# Side-chain swaps in a nanobody against a Corynebacterium oculi hydrolase

The target is an alpha/beta hydrolase family protein from Corynebacterium oculi. The site spans a beta strand, the helices beside it and several loops rich in acidic residues.

Target sequence: MKALGQDVIAQVEALGGSVHLIGHDYGAQMGYEALNVSPHSFKTATFLAVCHPNIIAQNMKRHPLDAWKLRHVFYFSAGTLAEKRVPANNFAYIDTLWKRWSPQLELPEGYLDRVKAMYRDSWPSPVAQYRNMDLTPLTGKFTVPTLQILGAHDGTTSEHTAEGNADLFAGEYSEVTLDNGAHFTHLDAPDEVADLIVNWLRR

The binder is a 116-residue nanobody (VHH) that starts as: EVQLVESGGGLVQAGGSLGLSCSASGLDLKKSSTGWYRQAPGKQREFVARIYQIDLPNYADTVKGRFTISRDNAKNTVYLQMNSLKPEDTAVYYCSSYPPGKPPYWGQGTLVTVSS

Predicted structure:
């Protein structure tokens, strides 16, 4: 995770300065790392589906159901087993995960075939990254204005998963739960997510 | 204990107007996404309107332009102004509030009947 956060910071520098950050899922975790290491690189942040990794880990310890909902993290972290098994049956496990994580999502024909093709082209990187999720330790609270968007029906989270995320912020923080959204918030409720982001950027 | 109490339901003729209120105790509505769902007899509960913590309203297509949601932070109350009412708007209207990191809270509902 540390190296990926540095890649985000390097991209901001290549763009010539301060940007608005948007991250989904693993990209939200990368974003939180970048926000911790280089807060002056960002004007605002918006994180979709996933709150801060320390809060997720804390609440997994407090609530066993949270650990069960995140069982794919343990599977992908356990040596090279997932690298060998996930491709089986034309990545059939991806169909299972997407249905579990966004149970109400209706996808265009061929959408998951394109996702699986991307996984084949980059394999095993999509699962290998779970074996290195170390973060730079927090030494203070976040000051960058941050919007956290969560899906009410997200198969990876519970009512407890984001408890305490607001306490990480000394700056402006707003948390929104989409009652018509799940894990793929920007696919479940694209117009609502876009409106929330645009409104946040213009404040 | 968190409580959401709806009021303002009743009988109204088609084309008329009605205002609903949702008063909260034990919950700060300016820190929640708060809104309205409705359920007609024999139908599933459907989304009507919500107002996010950042004061952004969002409406179902079936009510857009006719209904207006607002929040009064001093009274800890969310309002739904319903104009140009149709018989299809007949339902029990439920207030719901989605605080950060918690399951939603629901009110008991208020009946709105729109006569033709």
């Amino acid at each position: 995770m540390k190296a990926l956060g540095q890649d985000v910071i390097a991209q901001v520098e290549a763009l010539g300065g301060s940007v608005h950050l948007i991250g989904h899922d693993y990209g939200a975790q990368m974003g939180y790392e970048a926000l911790n290491v280089s807060p002056h690189s960002f004007k605002t942040a918006t994180f979709l589906a996933v709150c801060h990794p320390n809060i997720i880990a804390q609440n997994m310890k407090r609530h066993p159901l949270d650990a069960w909902k995140l069982r794919h993290v343990f599977y992908f972290s356990a040596g090279t087993l997932a690298e060998k098994r996930v491709p089986a049956n034309n990545f059939a496990y991806i169909d299972t995960l997407w249905k579990r994580w966004s149970p109400q999502l209706e996808l265009p024909e061929g959408y998951l075939d394109r996702v699986k093709a991307m996984y084949r082209d980059s394999w095993p990187s999509p699962v290998a990254q779970y074996r290195n999720m170390d973060l730079t330790p927090l030494t203070g609270k976040f000051t960058v204005p941050t919007l956290q968007i969560l899906g009410a029906h997200d198969g990876t989270t519970s009512e407890h998963t984001a408890e305490g995320n607001a306490d990480l912020f000394a700056g402006e923080y707003s948390e929104v739960t989409l009652d018509n959204g799940a894990h793929f918030t920007h696919l479940d409720a694209p117009d609502e997510v876009a409106d929330l982001i645009v409104n946040w950027l213009r404040r | 204990e968190v409580q959401l109490v709806e009021s303002g339901g009743g009988l109204v003729q088609a084309g008329g107007s009605l205002g609903l209120s949702c008063s909260a105790s034990g919950l700060d509505l300016k820190k929640s996404s708060t809104g309205w769902y409705r359920q007609a007899p024999g139908k599933q509960r459907e989304f009507v309107a919500r107002i996010y913590q950042i004061d952004l309203p969002n409406y179902a297509d079936t009510v857009k332009g006719r209904f207006t949601i607002s929040r009064d932070n001093a009274k800890n109350t969310v309002y739904l102004q319903m104009n140009s009412l149709k018989p299809e708007d007949t339902a029990v209207y439920y207030c719901s509030s989605y605080p950060p990191g918690k399951p939603p809270y629901w009110g008991q509902g208020t009946l709105v009947t729109v006569s033709s």

Every structure and binding outcome here comes from prediction, and none from measurement. Residues are numbered sequentially along each chain, not by an antibody scheme.

At the start, the binder's Y37, R50 and Y98 gather around target D179. In CDR2, Y52 and Q53 meet the target strand near E175 and V176, while I54 and L56 rest on the helix carrying L196 and N199. In CDR3, P100 and G101 touch target E175, and P103 touches E159. A script makes each candidate from the running best, initially this design.

## Q to I at position 53

The binder's Q53, in CDR2, hydrogen-bonds to the backbone of target E175. With isoleucine there, the variant is predicted to associate far less readily than the running best, and the swap is dropped.

No reliable pose emerges. An isoleucine side chain cannot form hydrogen bonds, so losing the link to the strand is a plausible cause.

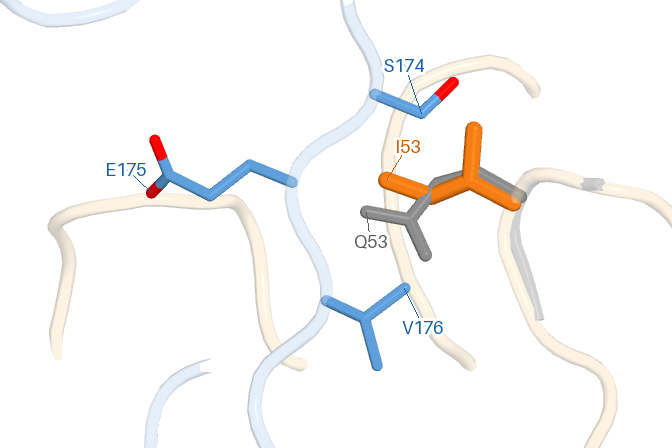
Q to I at position 53, laid onto the earlier pose, with the old side chain gray, the new one orange and target S174, E175 and V176 blue. Here and below, any dashes link polar atoms that lie close in one sampled model; the text counts only contacts that most of the models share.

## N to T at position 58

N58, also in CDR2, only grazes target E192. With threonine in its place, the binder is predicted to bind less readily, so N58 stays.

The variant cannot be placed on the target with confidence, and so faint an original contact does not explain the loss.

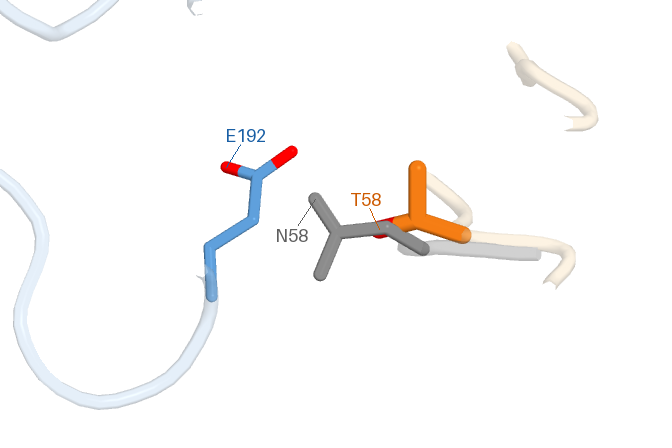
N to T at position 58, beside target E192.

## Y to R at position 98

Y98 in CDR3 lies against target T177 and D179. The predicted call for arginine is that it enhances binding, and this candidate becomes the running best.

R98 keeps the T177 contact and forms a salt bridge with D179. Target E192 also gains a salt bridge from binder R50, plus a hydrogen bond and packing from Y52. A positive side chain probably suits this acidic patch better than a neutral ring.

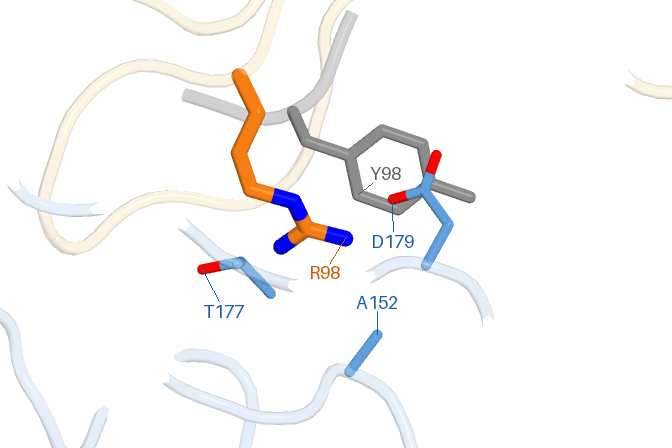
Y to R at position 98, with target A152, T177 and D179.

## Q to H at position 53

Histidine replaces the glutamine that bonds to the backbone of target E175. The expected effect is that binding gets much weaker, and the running best is unchanged.

H53 hydrogen-bonds to target S174 instead. Binder I54 loses target W200, while N58 settles against E192. As with isoleucine, the side-chain bond to the E175 backbone is missing, which suggests that this design depends on it.

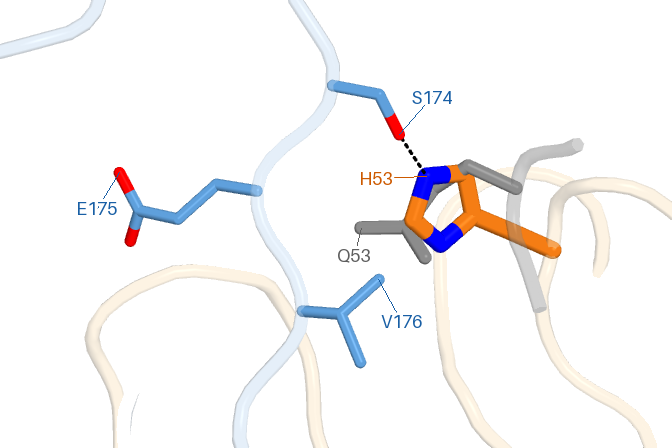
Q to H at position 53, with target S174, E175 and V176.

## L to I at position 56

L56 in CDR2 rests on D195, L196 and N199 of the target helix. The swap to isoleucine is a predicted loss for binding and is not kept.

I56 retains L196 and N199 but not D195, and the binder's neighbouring I54 loses N199. Branching closer to the backbone may disturb how the pair fits the helix.

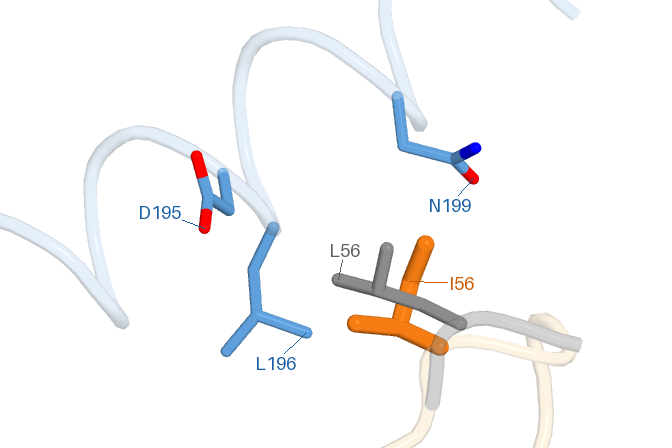
L to I at position 56, with target D195, L196 and N199.

## R to K at position 50

R50 in CDR2 forms salt bridges with target D179 and E192. Set against the running best, the lysine variant is modelled as a roughly equivalent binder, and R50 stays.

K50 makes both bridges. Binder N58 gains a hydrogen bond to E192, while R98 loses its bridge to D179. In this setting, keeping the positive charge appears to be enough.

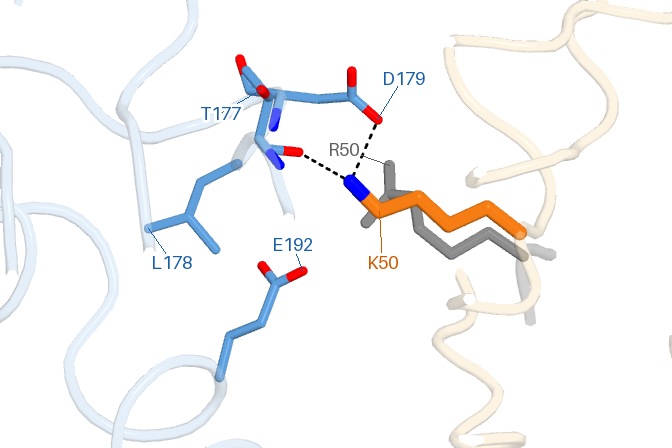
R to K at position 50, with target T177, L178, D179 and E192.

## R to S at position 98 and G to Q at position 101

In CDR3, R98 touches target T177 and pairs with D179, and the G101 backbone hydrogen-bonds to target E175. The double variant is predicted to associate less readily than the running best, so neither swap is kept.

S98 has no lasting contact. Q101 lies against target L150, E159 and A162, hydrogen-bonds to the A162 backbone and bonds to T177 through its own backbone. Binder K102 gains a salt bridge with target E163, and P103 leaves E159. The new contacts may not repay those lost, but the two swaps cannot be judged separately.

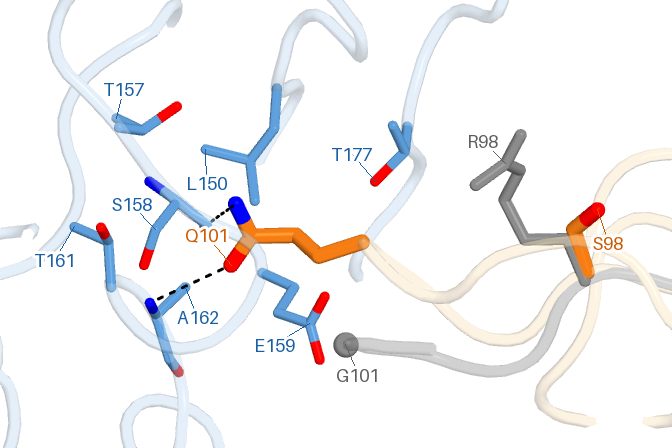
R to S at position 98 and G to Q at position 101, with the old binder laid onto the new pose near target L150, E159, A162 and T177.

## Y to K at position 52

Y52 in CDR2 sits against target V176, E192 and L196 and hydrogen-bonds to E192. With lysine there, the binder is expected to bind far less readily, and Y52 stays.

The prediction gives no dependable pose. Although lysine's charge complements the site, its thin, flexible chain probably cannot cover nonpolar V176 and L196 as a ring does.

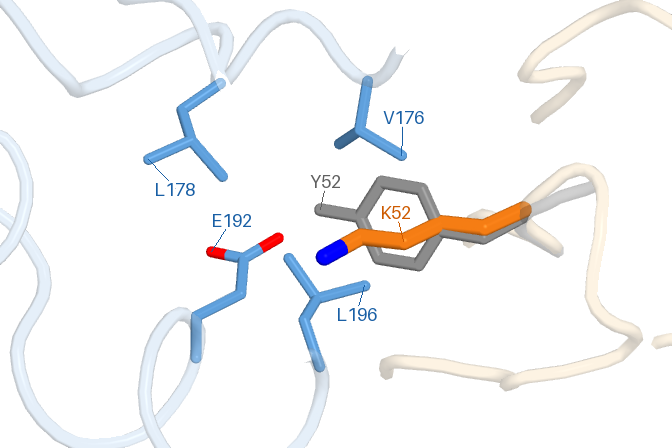
Y to K at position 52, laid onto the earlier pose, with target V176, L178, E192 and L196.

## S to N at position 33

S33 in CDR1 makes no consistent contact with the target. The computed call for asparagine is that it enhances binding, and N33 joins R98 in the running best.

N33 hydrogen-bonds to the backbone of target E175. Binder Q53 gives up that bond, bonds to the Y173 backbone instead and rests on S174. The longer side chain at 33 seems to extend the hold along the strand, outweighing the loss of the salt bridge between R98 and target D179.

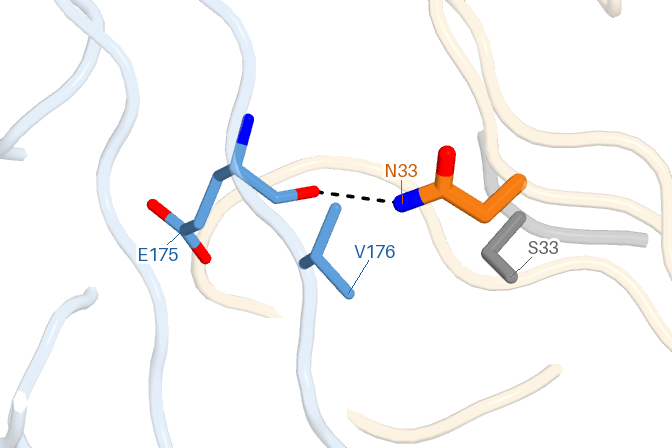
S to N at position 33, with target E175 and V176.

## Q to D at position 53

Q53 now bonds to the backbone of target Y173 and touches S174. The expected effect of aspartate is that binding gets neither appreciably stronger nor weaker, so Q53 stays.

D53 hydrogen-bonds to S174, as histidine does in the earlier candidate. The position may be more tolerant now that binder N33 holds the E175 backbone, though side chain and background both differ between these candidates.

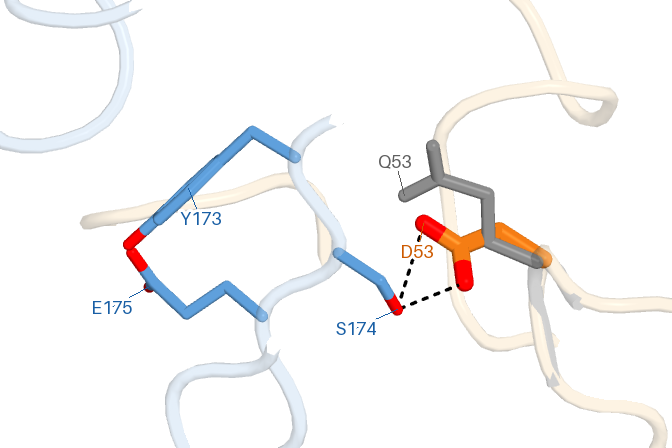
Q to D at position 53, with target Y173, S174 and E175.

## Y to D at position 52 and P to L at position 103

Y52 covers target V176 and L196 and bonds to E192, while P103 in CDR3 touches target E159. Together, the swaps are a large predicted loss for binding, and both are dropped.

No trustworthy pose results. Aspartate removes the ring and would put a negative charge near E192, which could account for the loss, but leucine at 103 may contribute too.

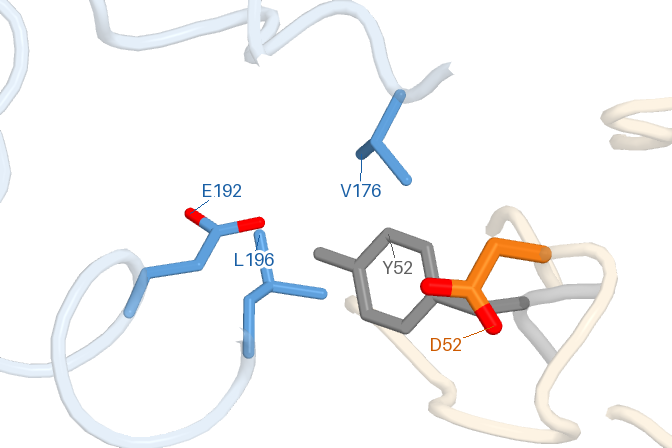
Y to D at position 52, with target V176, E192 and L196.

## R to K at position 50, alongside N33

R50 still bridges target D179 and E192, and lysine now replaces it in a binder carrying N33. Set against the running best, this variant is a much weaker predicted binder and is discarded.

K50 again keeps both bridges, and binder Y52 stops packing against E192. That small change hardly explains the size of the drop. A swap that is neutral in one background need not be neutral in another.

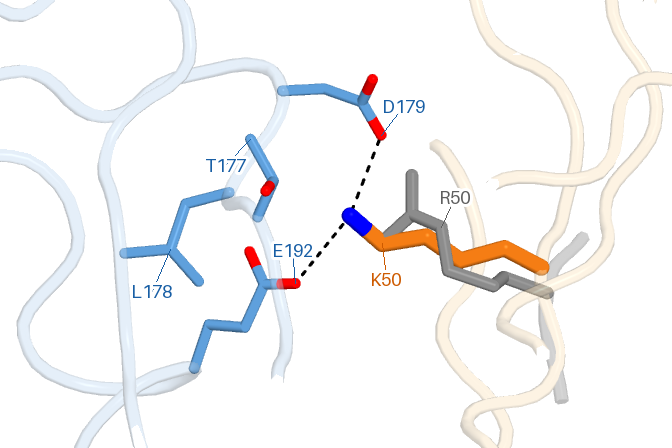
R to K at position 50, near target T177, L178, D179 and E192.

## I to F at position 54 and L to Y at position 56

At this stage, I54 in CDR2 touches target N199, W200 and R203, and L56 touches D195, L196 and N199. The doubly aromatic variant is predicted to associate more readily and becomes the running best.

F54 lies against target S174, N199 and W200, spanning strand and helix, and Y56 covers L196 and N199. Binder R50 and Y52 lose their contacts with target E192. The broad rings may fill this surface well enough to compensate, though the credit belongs only to the pair.

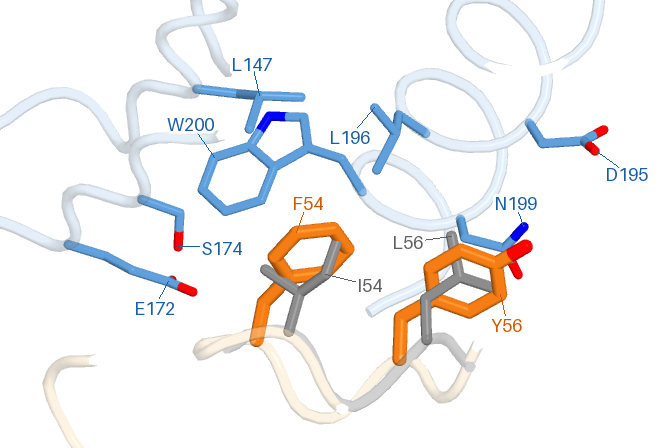
I to F at position 54 and L to Y at position 56, with target residues including S174, L196, N199 and W200.

## P to K at position 103

P103 in CDR3 leans on target E159. With lysine there, the binder is predicted to bind less readily, so proline stays.

K103 keeps the contact and adds a salt bridge to E159, so the contacts do not explain the loss. Proline's rigidity may be worth more to the loop than an added ion pair.

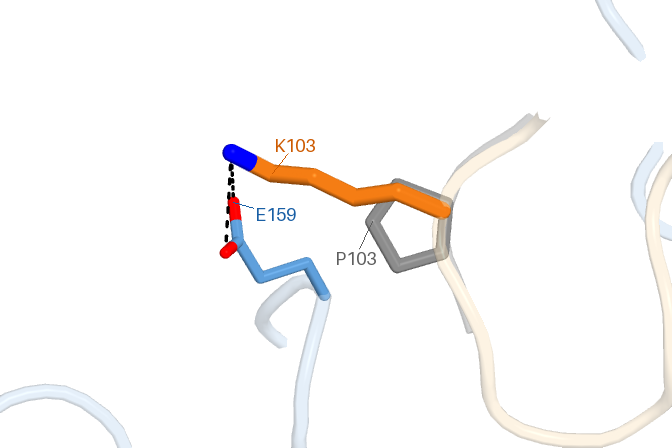
P to K at position 103, beside target E159.

## Y to L at position 52 and Y to S at position 56

In CDR2, Y52 rests on target V176 and L196, and Y56 on L196 and N199. The predicted call is that the two swaps sharply reduce binding, and neither is carried forward.

L52 reaches only V176, and S56 merely brushes target N199 and R203. Binder R50 trades D179 for E192 and V176, F54 trades N199 for E172, and Q53 loses the Y173 backbone. Removing both rings uncovers L196 and probably loosens the fit of CDR2, with each swap's share unknown.

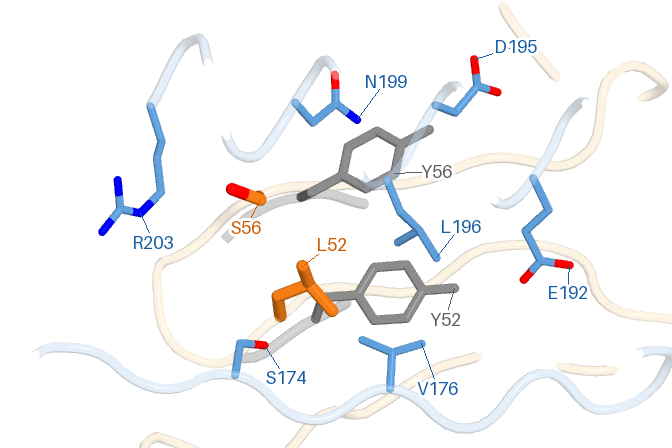
Y to L at position 52 and Y to S at position 56, with target residues including V176, L196, N199 and R203.

## P to N at position 100 and G to L at position 101

In CDR3, P100 sits against target A166 and E175, and the G101 backbone bonds to E175. The expected effect of swapping both is that binding gets much weaker, and the running best stands.

N100 touches E175 and bonds through its backbone to target T177, while L101 meets L150 and E159. Binder N33 loses the E175 backbone, Q53 returns there from Y173, and R50 and Y52 regain E192. Proline and glycine may set a loop shape that supports the strand contacts, although neither is tested alone.

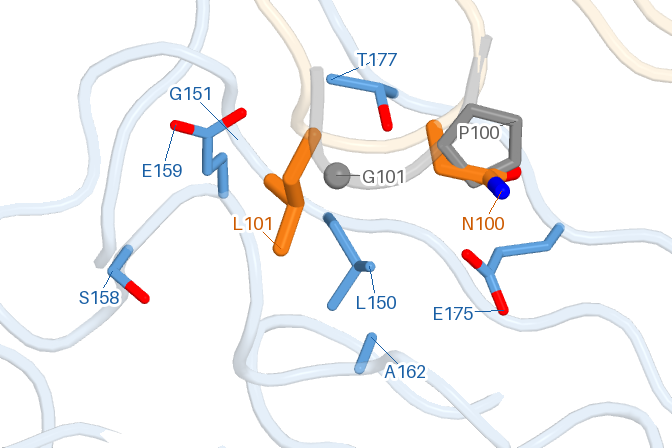
P to N at position 100 and G to L at position 101, with the old binder laid onto the new pose near target L150, E159, E175 and T177.

## The overall best design

The best design carries S to N at position 33, I to F at position 54, L to Y at position 56 and Y to R at position 98. It is predicted to bind far better than the start, with a confidently modelled interface.

Final sequence: EVQLVESGGGLVQAGGSLGLSCSASGLDLKKSNTGWYRQAPGKQREFVARIYQFDYPNYADTVKGRFTISRDNAKNTVYLQMNSLKPEDTAVYYCSSRPPGKPPYWGQGTLVTVSS

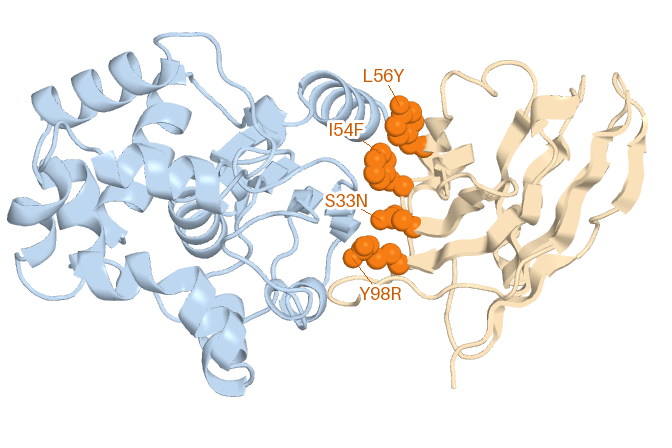
The whole final complex, with the target pale blue, the binder pale orange and the side chains that differ from the start as orange spheres.

## What this target wants from a binder

The predictions favor aromatic side chains at binder positions 52, 54 and 56, covering target V176, L196, N199 and W200, with the rings at 54 and 56 supported only as a pair. Along the strand, they favor polar groups that reach the target backbone: N33 for E175 and Q53 for Y173. Aspartate is tolerated at 53 with N33 present.

Around target T177 and D179, they favor arginine at binder positions 50 and 98. In the final model, R50 bridges D179, framework Y37 hydrogen-bonds to it and R98 rests on T177. Further along CDR3, they favor retaining P100, G101 and P103, in a loop where K102 pairs with target E163.

The predictions argue against removing the ring at 52, placing isoleucine at 56 or threonine at 58, and using isoleucine or histidine at 53, at least without N33. Lysine is an unreliable substitute for R50, and it fares poorly at 52 and 103, so even on this acidic site, positive charge appears to help only where the side chain also fits.